Researcher: The target is a T-box domain-containing protein from Pancrustacea.

Target sequence: MFPTVKVRLSGLEPTASYIVFLDIVPVDDKRYRYVYHSSQWMVAGSGDSPLHHNLYVHPDSAATGQLWMAQGVVAFDKLKLTNNRKPLVRGQISLHSMHKYLPRVHILPTTDLETPAECQACVERALTYTFPETTFITVTAYQNQQVRLRRHYTKFNLNMFYRGNL

Starting minibinder sequence: QRIELPSESSGNPKVKLYLVFEDLSLEDLEFYASGDFKQIVLFDPEAIKNKEVRELLKKWQKQILEFIEEQEE

This is the structural model for those sequences.
């Protein structure tokens, strides 16, 4: 994931209980390519079929407002992205490669009967927060050959990759 | 360096979230380099209007890619 999403929370009721969770939503229905000569991302066509919408519940959930605020920084550092249509493990989010996405952070006030698993159905009840600065385009560069090729791309081809590696 | 940006909130003015940008740790870099699949997520420059944030994110992308390369044979 493009750097761990990190947030500071304020204004929570100190004794109230909250679940904090994250999802990642598509910005549009387009597929992108990086075009080197114009140094920009360009629409390359229609996007792939929508994936199942996954939630990532922050592992410190549920906790009091005081505990959430006392952390200073709440980090989603254990969140992993996958290009599999279904996550292999709980806590992965499935995304298409070369698509534009926006992370959303949700805060759900809980009752004594709510659990972290139940928050997956309750996005519309949560307070939802977005940051335009975290809009991103997925790139999956992993392959055994591509790992070896990155050693050969150190100075020159990394610039070509970010500017459109055609 | 640490930068905090306010969120666009959904309807409760008392509950605020700030997006925190701070320098990548060694643990962050090791996390990105680890595992059987590596996903490199590139930010969209057109979505980032704050110059200071754009420059920080460019620095981070470079650091991540250099660290991954240094871990390879």
């Amino acid at each position: 994931m493009f750097p761990t999403v990190k947030v500071r929370l304020s204004g929570l009721e100190p004794t109230a209980s909250y679940i904090v969770f994250l999802d990642i939503v598509p910005v549009d229905d387009k597929r992108y390519r990086y075009v080197y000569h114009s140094s920009q991302w360009m629409v390359a066509g229609s996007g792939d079929s929508p994936l199942h919408h996954n939630l990532y519940v922050h592992p410190d959930s549920a906790a009091t407002g005081q505990l959430w605020m006392a952390q200073g920084v709440v980090a989603f550092d254990k969140l992993k992205l996958t290009n599999n249509r279904k996550p292999l493990v709980r806590g992965q989010i499935s995304l298409h490669s070369m698509h534009k996405y926006l992370p959303r952070v949700h805060i759900l006030p809980t009752t004594d009967l709510e659990t972290p698993a139940e928050c997956q159905a309750c996005v519309e009840r949560a307070l939802t927060y977005t940051f335009p600065e975290t809009t991103f385009i997925t790139v999956t560069a992993y392959q055994n050959q591509q790992v070896r090729l990155r050693r050969h791309y150190t100075k020159f081809n990394l610039n070509m990759f970010y500017r459109g590696n055609l | 360096q640490r930068i905090e940006l306010p969120s666009e909130s959904s309807g409760n003015p008392k509950v605020k979230l700030y997006l925190v940008f701070e320098d990548l740790s060694l643990e962050d870099l090791e996390f990105y380099a680890s595992g059987d699949f590596k996903q490199i997520v590139l930010f969209d420059p057109e979505a980032i209007k704050n110059k200071e944030v754009r420059e920080l994110l460019k620095k981070w992308q470079k650091q991540i890619l250099e660290f991954i390369e240094e871990q390879e044979e």

All structures and binding effects discussed here are computed predictions rather than measurements.

The first design edits the binder with D44V and E72P. How does it fare?

Modeller: Predicted binding is about the same, so the starting sequence remains the baseline. In a binder loop, V44 gives up the salt bridge to target K100, keeps the backbone hydrogen bond to T135, and gains contact with F136 and I137. In the second helix, P72 loses the glutamate's contact with target R151. The gains and losses may cancel.

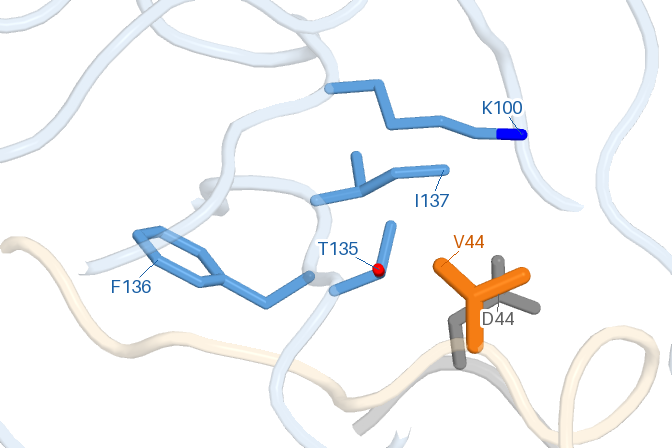
D44V near target K100, T135, F136 and I137, with the old side chain gray, the new one orange and target residues blue. Throughout, dashed lines are the polar contacts of just the one model drawn; the discussion ignores those that don't recur across predictions.

Researcher: What about F37P, F43Q and I48A?

Modeller: This design is predicted to bind far better and becomes the baseline. Loop residue F37 only grazes target Y142, whereas P37 rests against A141 and K155. In the third strand, Q43 trades faint contact with target T135 and F136 for contact with P3, while loop residue A48 largely lets go of target E133. Proline may stiffen its loop in a useful shape, but the binder also repositions, and no single edit can take the credit.

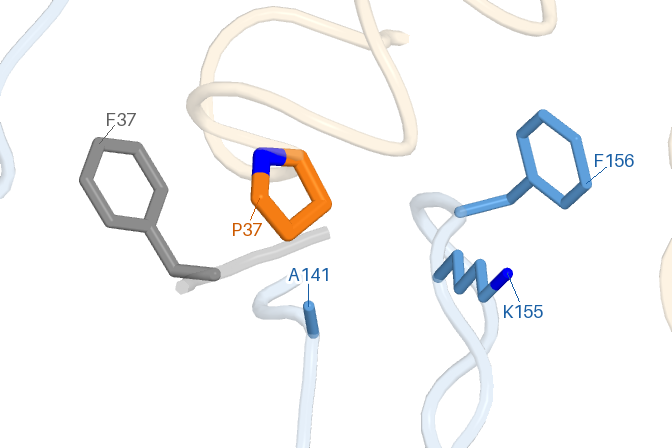
F37P near target A141, K155 and F156, with the old binder overlaid on the new pose.

Researcher: And Y32H, K38D and V41I?

Modeller: The design is about level by the score, and the baseline stays. In the first helix, H32 still meets target F2 but loses tyrosine's hydrogen bond to the D77 backbone. In the third strand, D38 gains a hydrogen bond to target N144, and I41 adds contact with target P3. The binder moves, and these exchanges seem to balance.

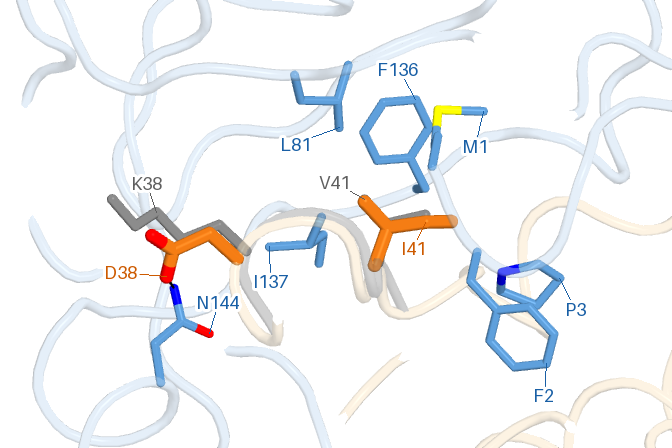
V41I and K38D with target M1, F2, P3, F136 and N144.

Researcher: What happens with L19N, V41I and E69R?

Modeller: Predicted binding is far weaker. No reliable placement emerges, so the new contacts are unknown. In the baseline, L19 on the second strand lies against target F131 and T134, while helical E69 has no lasting partner. A polar amide replacing that hydrophobic leucine is a plausible cause.

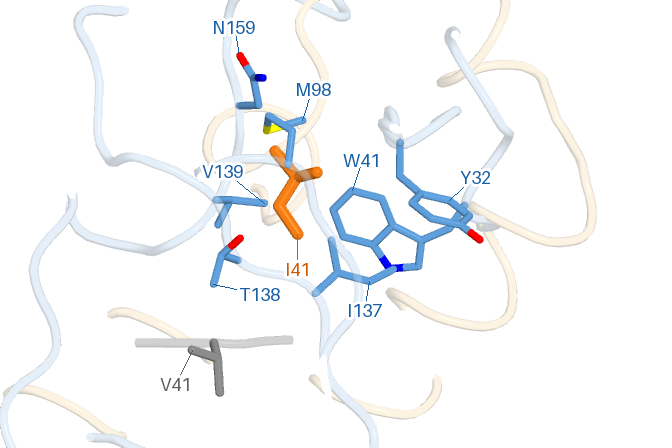
V41I overlaid on the baseline pose, near target W41, I137, T138 and V139.

Researcher: How do V15L and A47P do?

Modeller: The design is far inferior by the score. Both edits are in loops. The larger L15 adds contact with target I107, but P47 loses alanine's contact with target T135. The binder resettles, and its L29 and Q39 come away from target F2, which may cost more than the leucine gains.

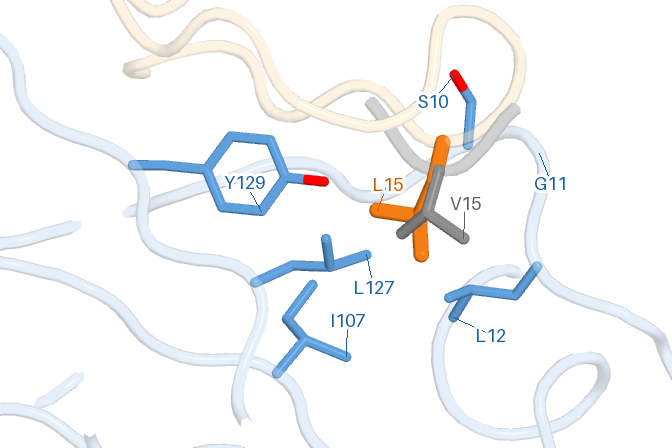
V15L among target L12, I107, L127 and Y129.

Researcher: What about S7P, L17V and L19N?

Modeller: It is predicted to bind far worse, with no dependable bound arrangement. In the baseline, loop residue S7 sits against target Y129 and F131, and second-strand L17 nestles among target V7, L9, V105, I107 and Y129. Shortening L17, making position 19 polar and constraining the loop could each disturb the fit to this hydrophobic patch.

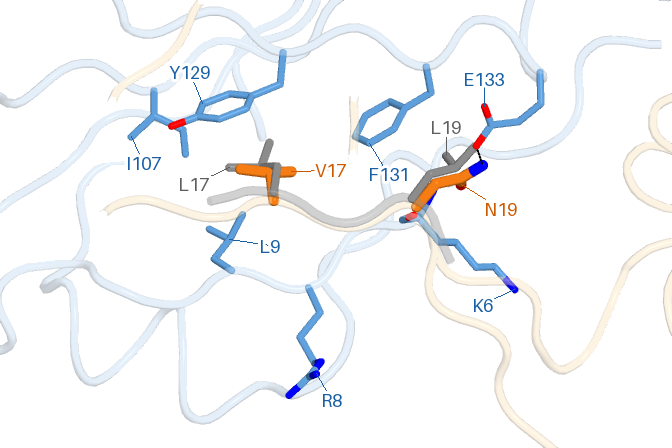
L17V and L19N with target L9, I107, Y129 and F131.

Researcher: And P6L, K38D and N50D?

Modeller: Predicted binding is much weaker, and the binder's position is uncertain. The baseline contacts don't explain it: first-strand P6 only brushes target F131, K38 skims target L81 and N83, and loop residue N50 has no consistent partner. An effect on the binder's own shape is possible.

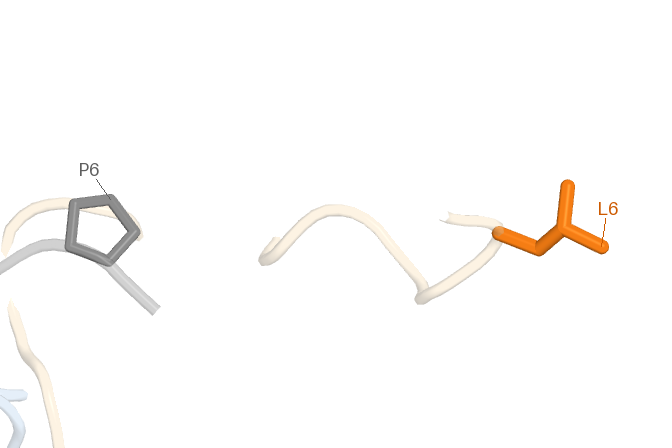
P6L overlaid on the baseline pose, with no target residue near enough to draw.

Researcher: What do S7P and V20E give?

Modeller: A far inferior design by the score, without a trustworthy pose. Baseline V20, in the second strand, pairs its backbone with target K6 and leans on K6 and V7. Glutamate favors strands less than valine does, and proline may distort the loop beside target Y129 and F131. Either could be responsible.

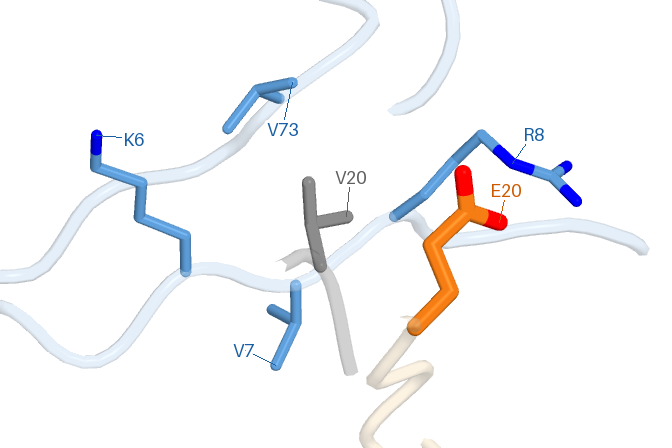
V20E overlaid on the baseline pose, beside target K6, V7, R8 and V73.

Researcher: How about Y32H and V41I?

Modeller: That design is predicted to bind worse. H32 again loses the hydrogen bond to target D77. I41 touches more of the target's first residues, but the binder moves, and both I41 and Q39 lose backbone hydrogen bonds to target F2. The same pair with K38D comes out level, suggesting that D38 compensates in that setting, perhaps through target N144.

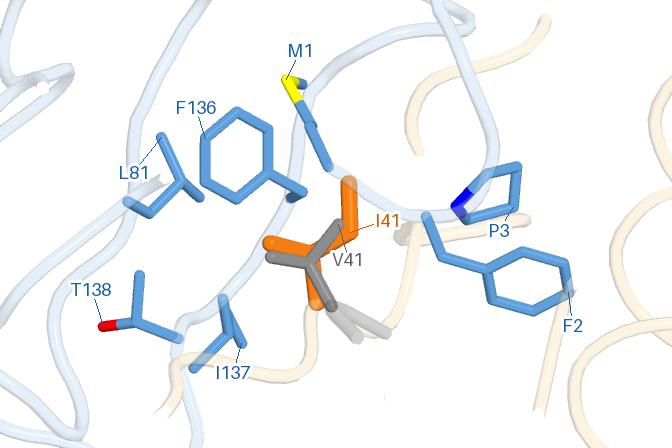
V41I with target M1, F2, P3 and F136.

Researcher: What about S7V, V20P and I40V?

Modeller: Predicted binding is far weaker, and the complex cannot be modelled with confidence. Proline lacks a backbone amide hydrogen, so P20 probably disrupts strand pairing at target K6. Binder V7 puts a branched side chain where serine meets target Y129 and F131. Third-strand I40 has only faint contact with target F2 and V139 to lose.

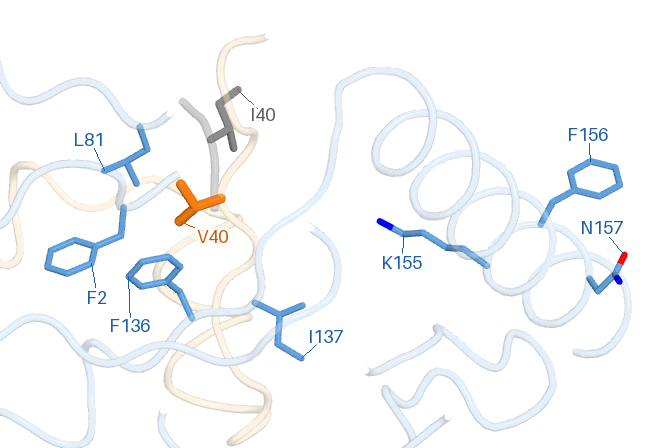
I40V with target F2, L81, F136 and I137.

Researcher: And S7E with L65V?

Modeller: This one is predicted to bind far worse. E7 still meets target Y129 and F131, but the binder adopts a different pose. In the second helix, L65 reaches target Y34, Y36 and L158, and the shorter valine holds none of them. That lost hydrophobic contact may matter, as may the new charge beside two aromatic rings.

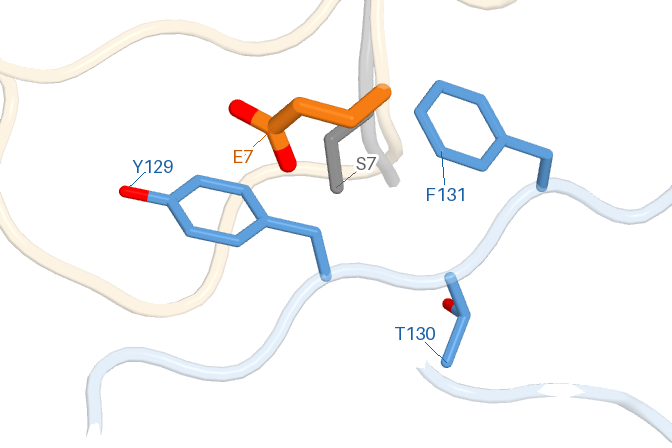
S7E beside target Y129, T130 and F131.

Researcher: How do S34I and Q43F fare?

Modeller: The design is superior by the score and becomes the baseline. Restoring F43 keeps the contact with target P3 and adds T134 and F136, a largely nonpolar setting that should suit an aromatic ring. Loop residue I34 lightly touches target Q143, where serine has no regular contact, and binder A47 leaves target T135. The earlier gain may have come despite F43Q, though neither design separates its edits.

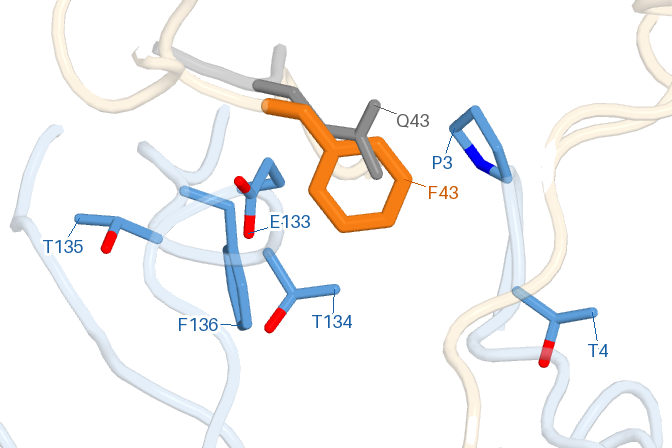
Q43F with target P3, T134 and F136.

Researcher: What happens with S25P and I40V?

Modeller: Predicted binding is stronger, so both edits join the baseline. Loop residue P25 settles against target F2, which serine only grazes, and proline's nonpolar ring plausibly suits that aromatic partner. V40 keeps isoleucine's backbone hydrogen bond and packing with target V139. Elsewhere, binder S10, F31 and Y32 gain contacts with target L127, R148 and L81, respectively, so the benefit may be spread out.

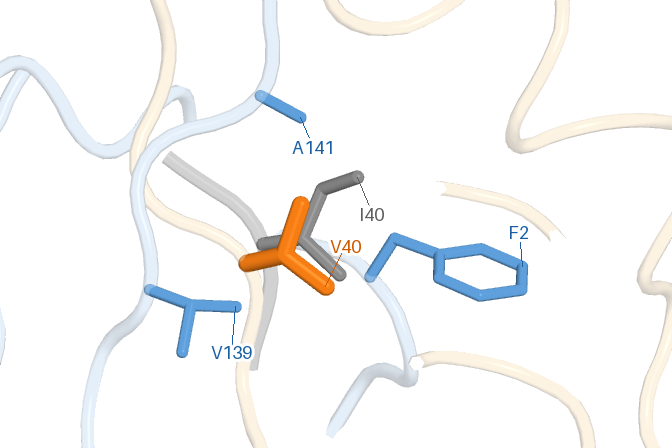
I40V with target F2, V139 and A141.

Researcher: How do S7P and L19N do?

Modeller: The design is predicted to bind far worse, and no convincing placement emerges. Both edits replace residues that lie against target F131, so they may disturb the same patch. Binder L17 is intact here, showing that this pair can cause a large predicted loss without L17V.

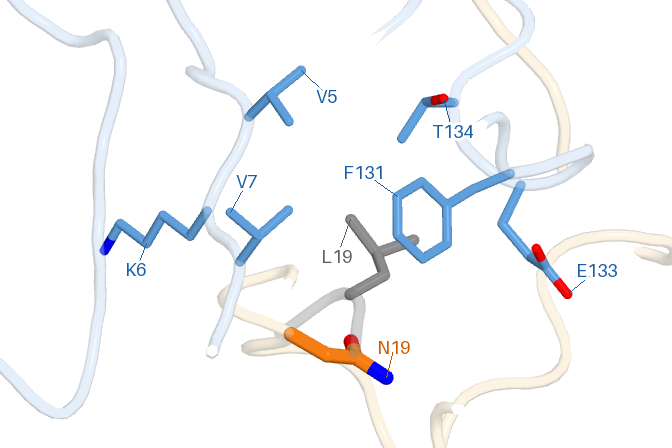
L19N overlaid on the baseline pose, near target F131, E133 and T134.

Researcher: What about L19N, L24I and K62E?

Modeller: By the score, it is far inferior. N19 stays against target F131 and hydrogen-bonds to E133, but loses T134. Loop residue I24 keeps target F2 and loses P3, while helical position 62 has no lasting contact either way. The new hydrogen bond seems a poor exchange for the leucines' packing.

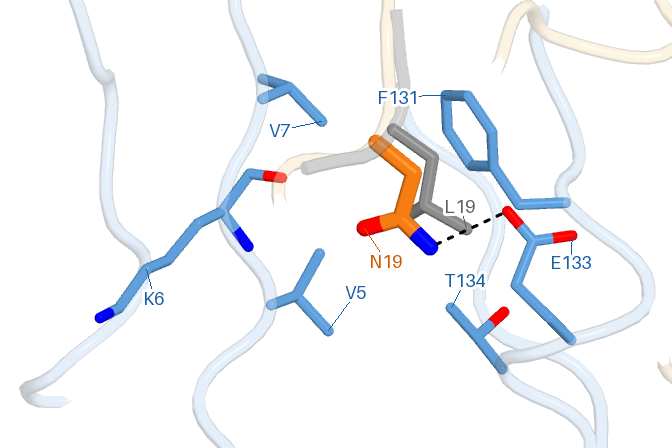
L19N with target F131, E133 and T134.

Researcher: And V20E, L42V and Q71L?

Modeller: Predicted binding is weaker, and the baseline stays. E20 keeps its backbone pairing with target K6 and adds a salt bridge to R8. Third-strand V42 retains leucine's contacts with target W41, I137 and V139. In the second helix, L71 gives up the hydrogen bond to target R151 and meets N144 instead. That loss, together with binder S10 and F31 leaving target L127 and R148, may outweigh the salt bridge.

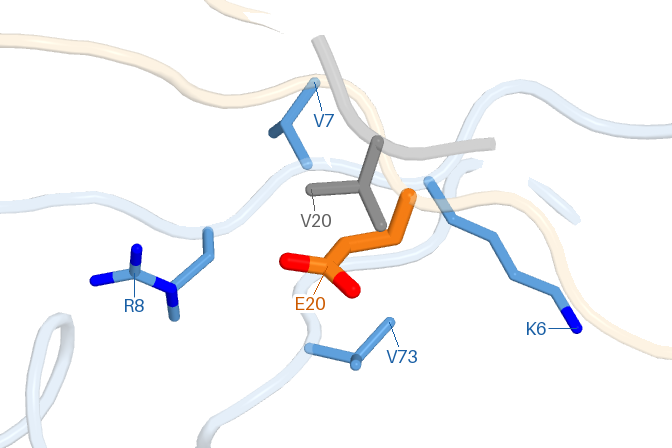
V20E beside target K6, V7, R8 and V73.

Researcher: Which design comes out best overall?

Modeller: The one made with S25P and I40V, which also carries S34I, F37P and I48A and has the original F43 back. It is predicted to bind far better than the starting design, with a confidently modelled interface.

Final sequence: QRIELPSESSGNPKVKLYLVFEDLPLEDLEFYAIGDPKQVVLFDPEAAKNKEVRELLKKWQKQILEFIEEQEE

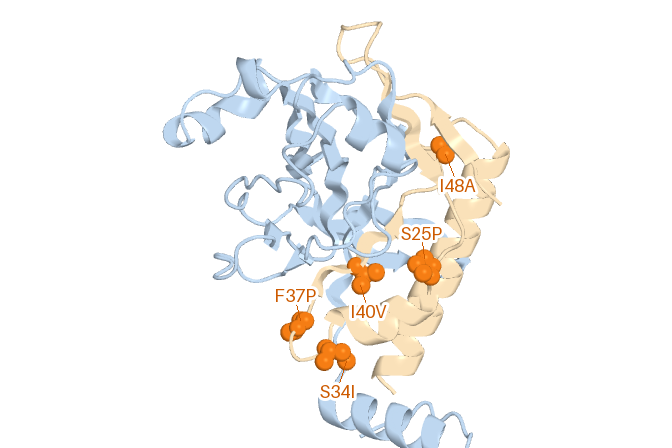
The final complex, with the target pale blue, the binder pale orange and the side chains that differ from the start as orange spheres.

Researcher: What does this target want from a binder?

Modeller: The predictions favor backbone pairing along two target stretches, supported by hydrophobic side chains. The binder's second strand pairs with target K6, R8 and S10, placing binder L17 among target V7, L9, V105, I107 and Y129, and binder L19 against target F131 and T134. The third strand pairs with target I137, V139 and A141. There the favored residues are aliphatic at binder positions 40 to 42 and aromatic at 43, with Q39 supplying hydrogen bonds.

Nonpolar cover for target F2 also appears useful, from binder L24, P25, L29 and Y32. The best design has proline at 37, leucine at 65 against target Y34, and glutamine at 71 bonding to target R151.

The predictions argue for keeping a small serine at binder position 7 and against asparagine at 19, proline in the paired strand at 20, or Y32H with V41I alone. These edits all come in combinations, so their individual costs are inferred. An added hydrogen bond or salt bridge does not ensure stronger predicted binding when existing contacts are lost alongside it.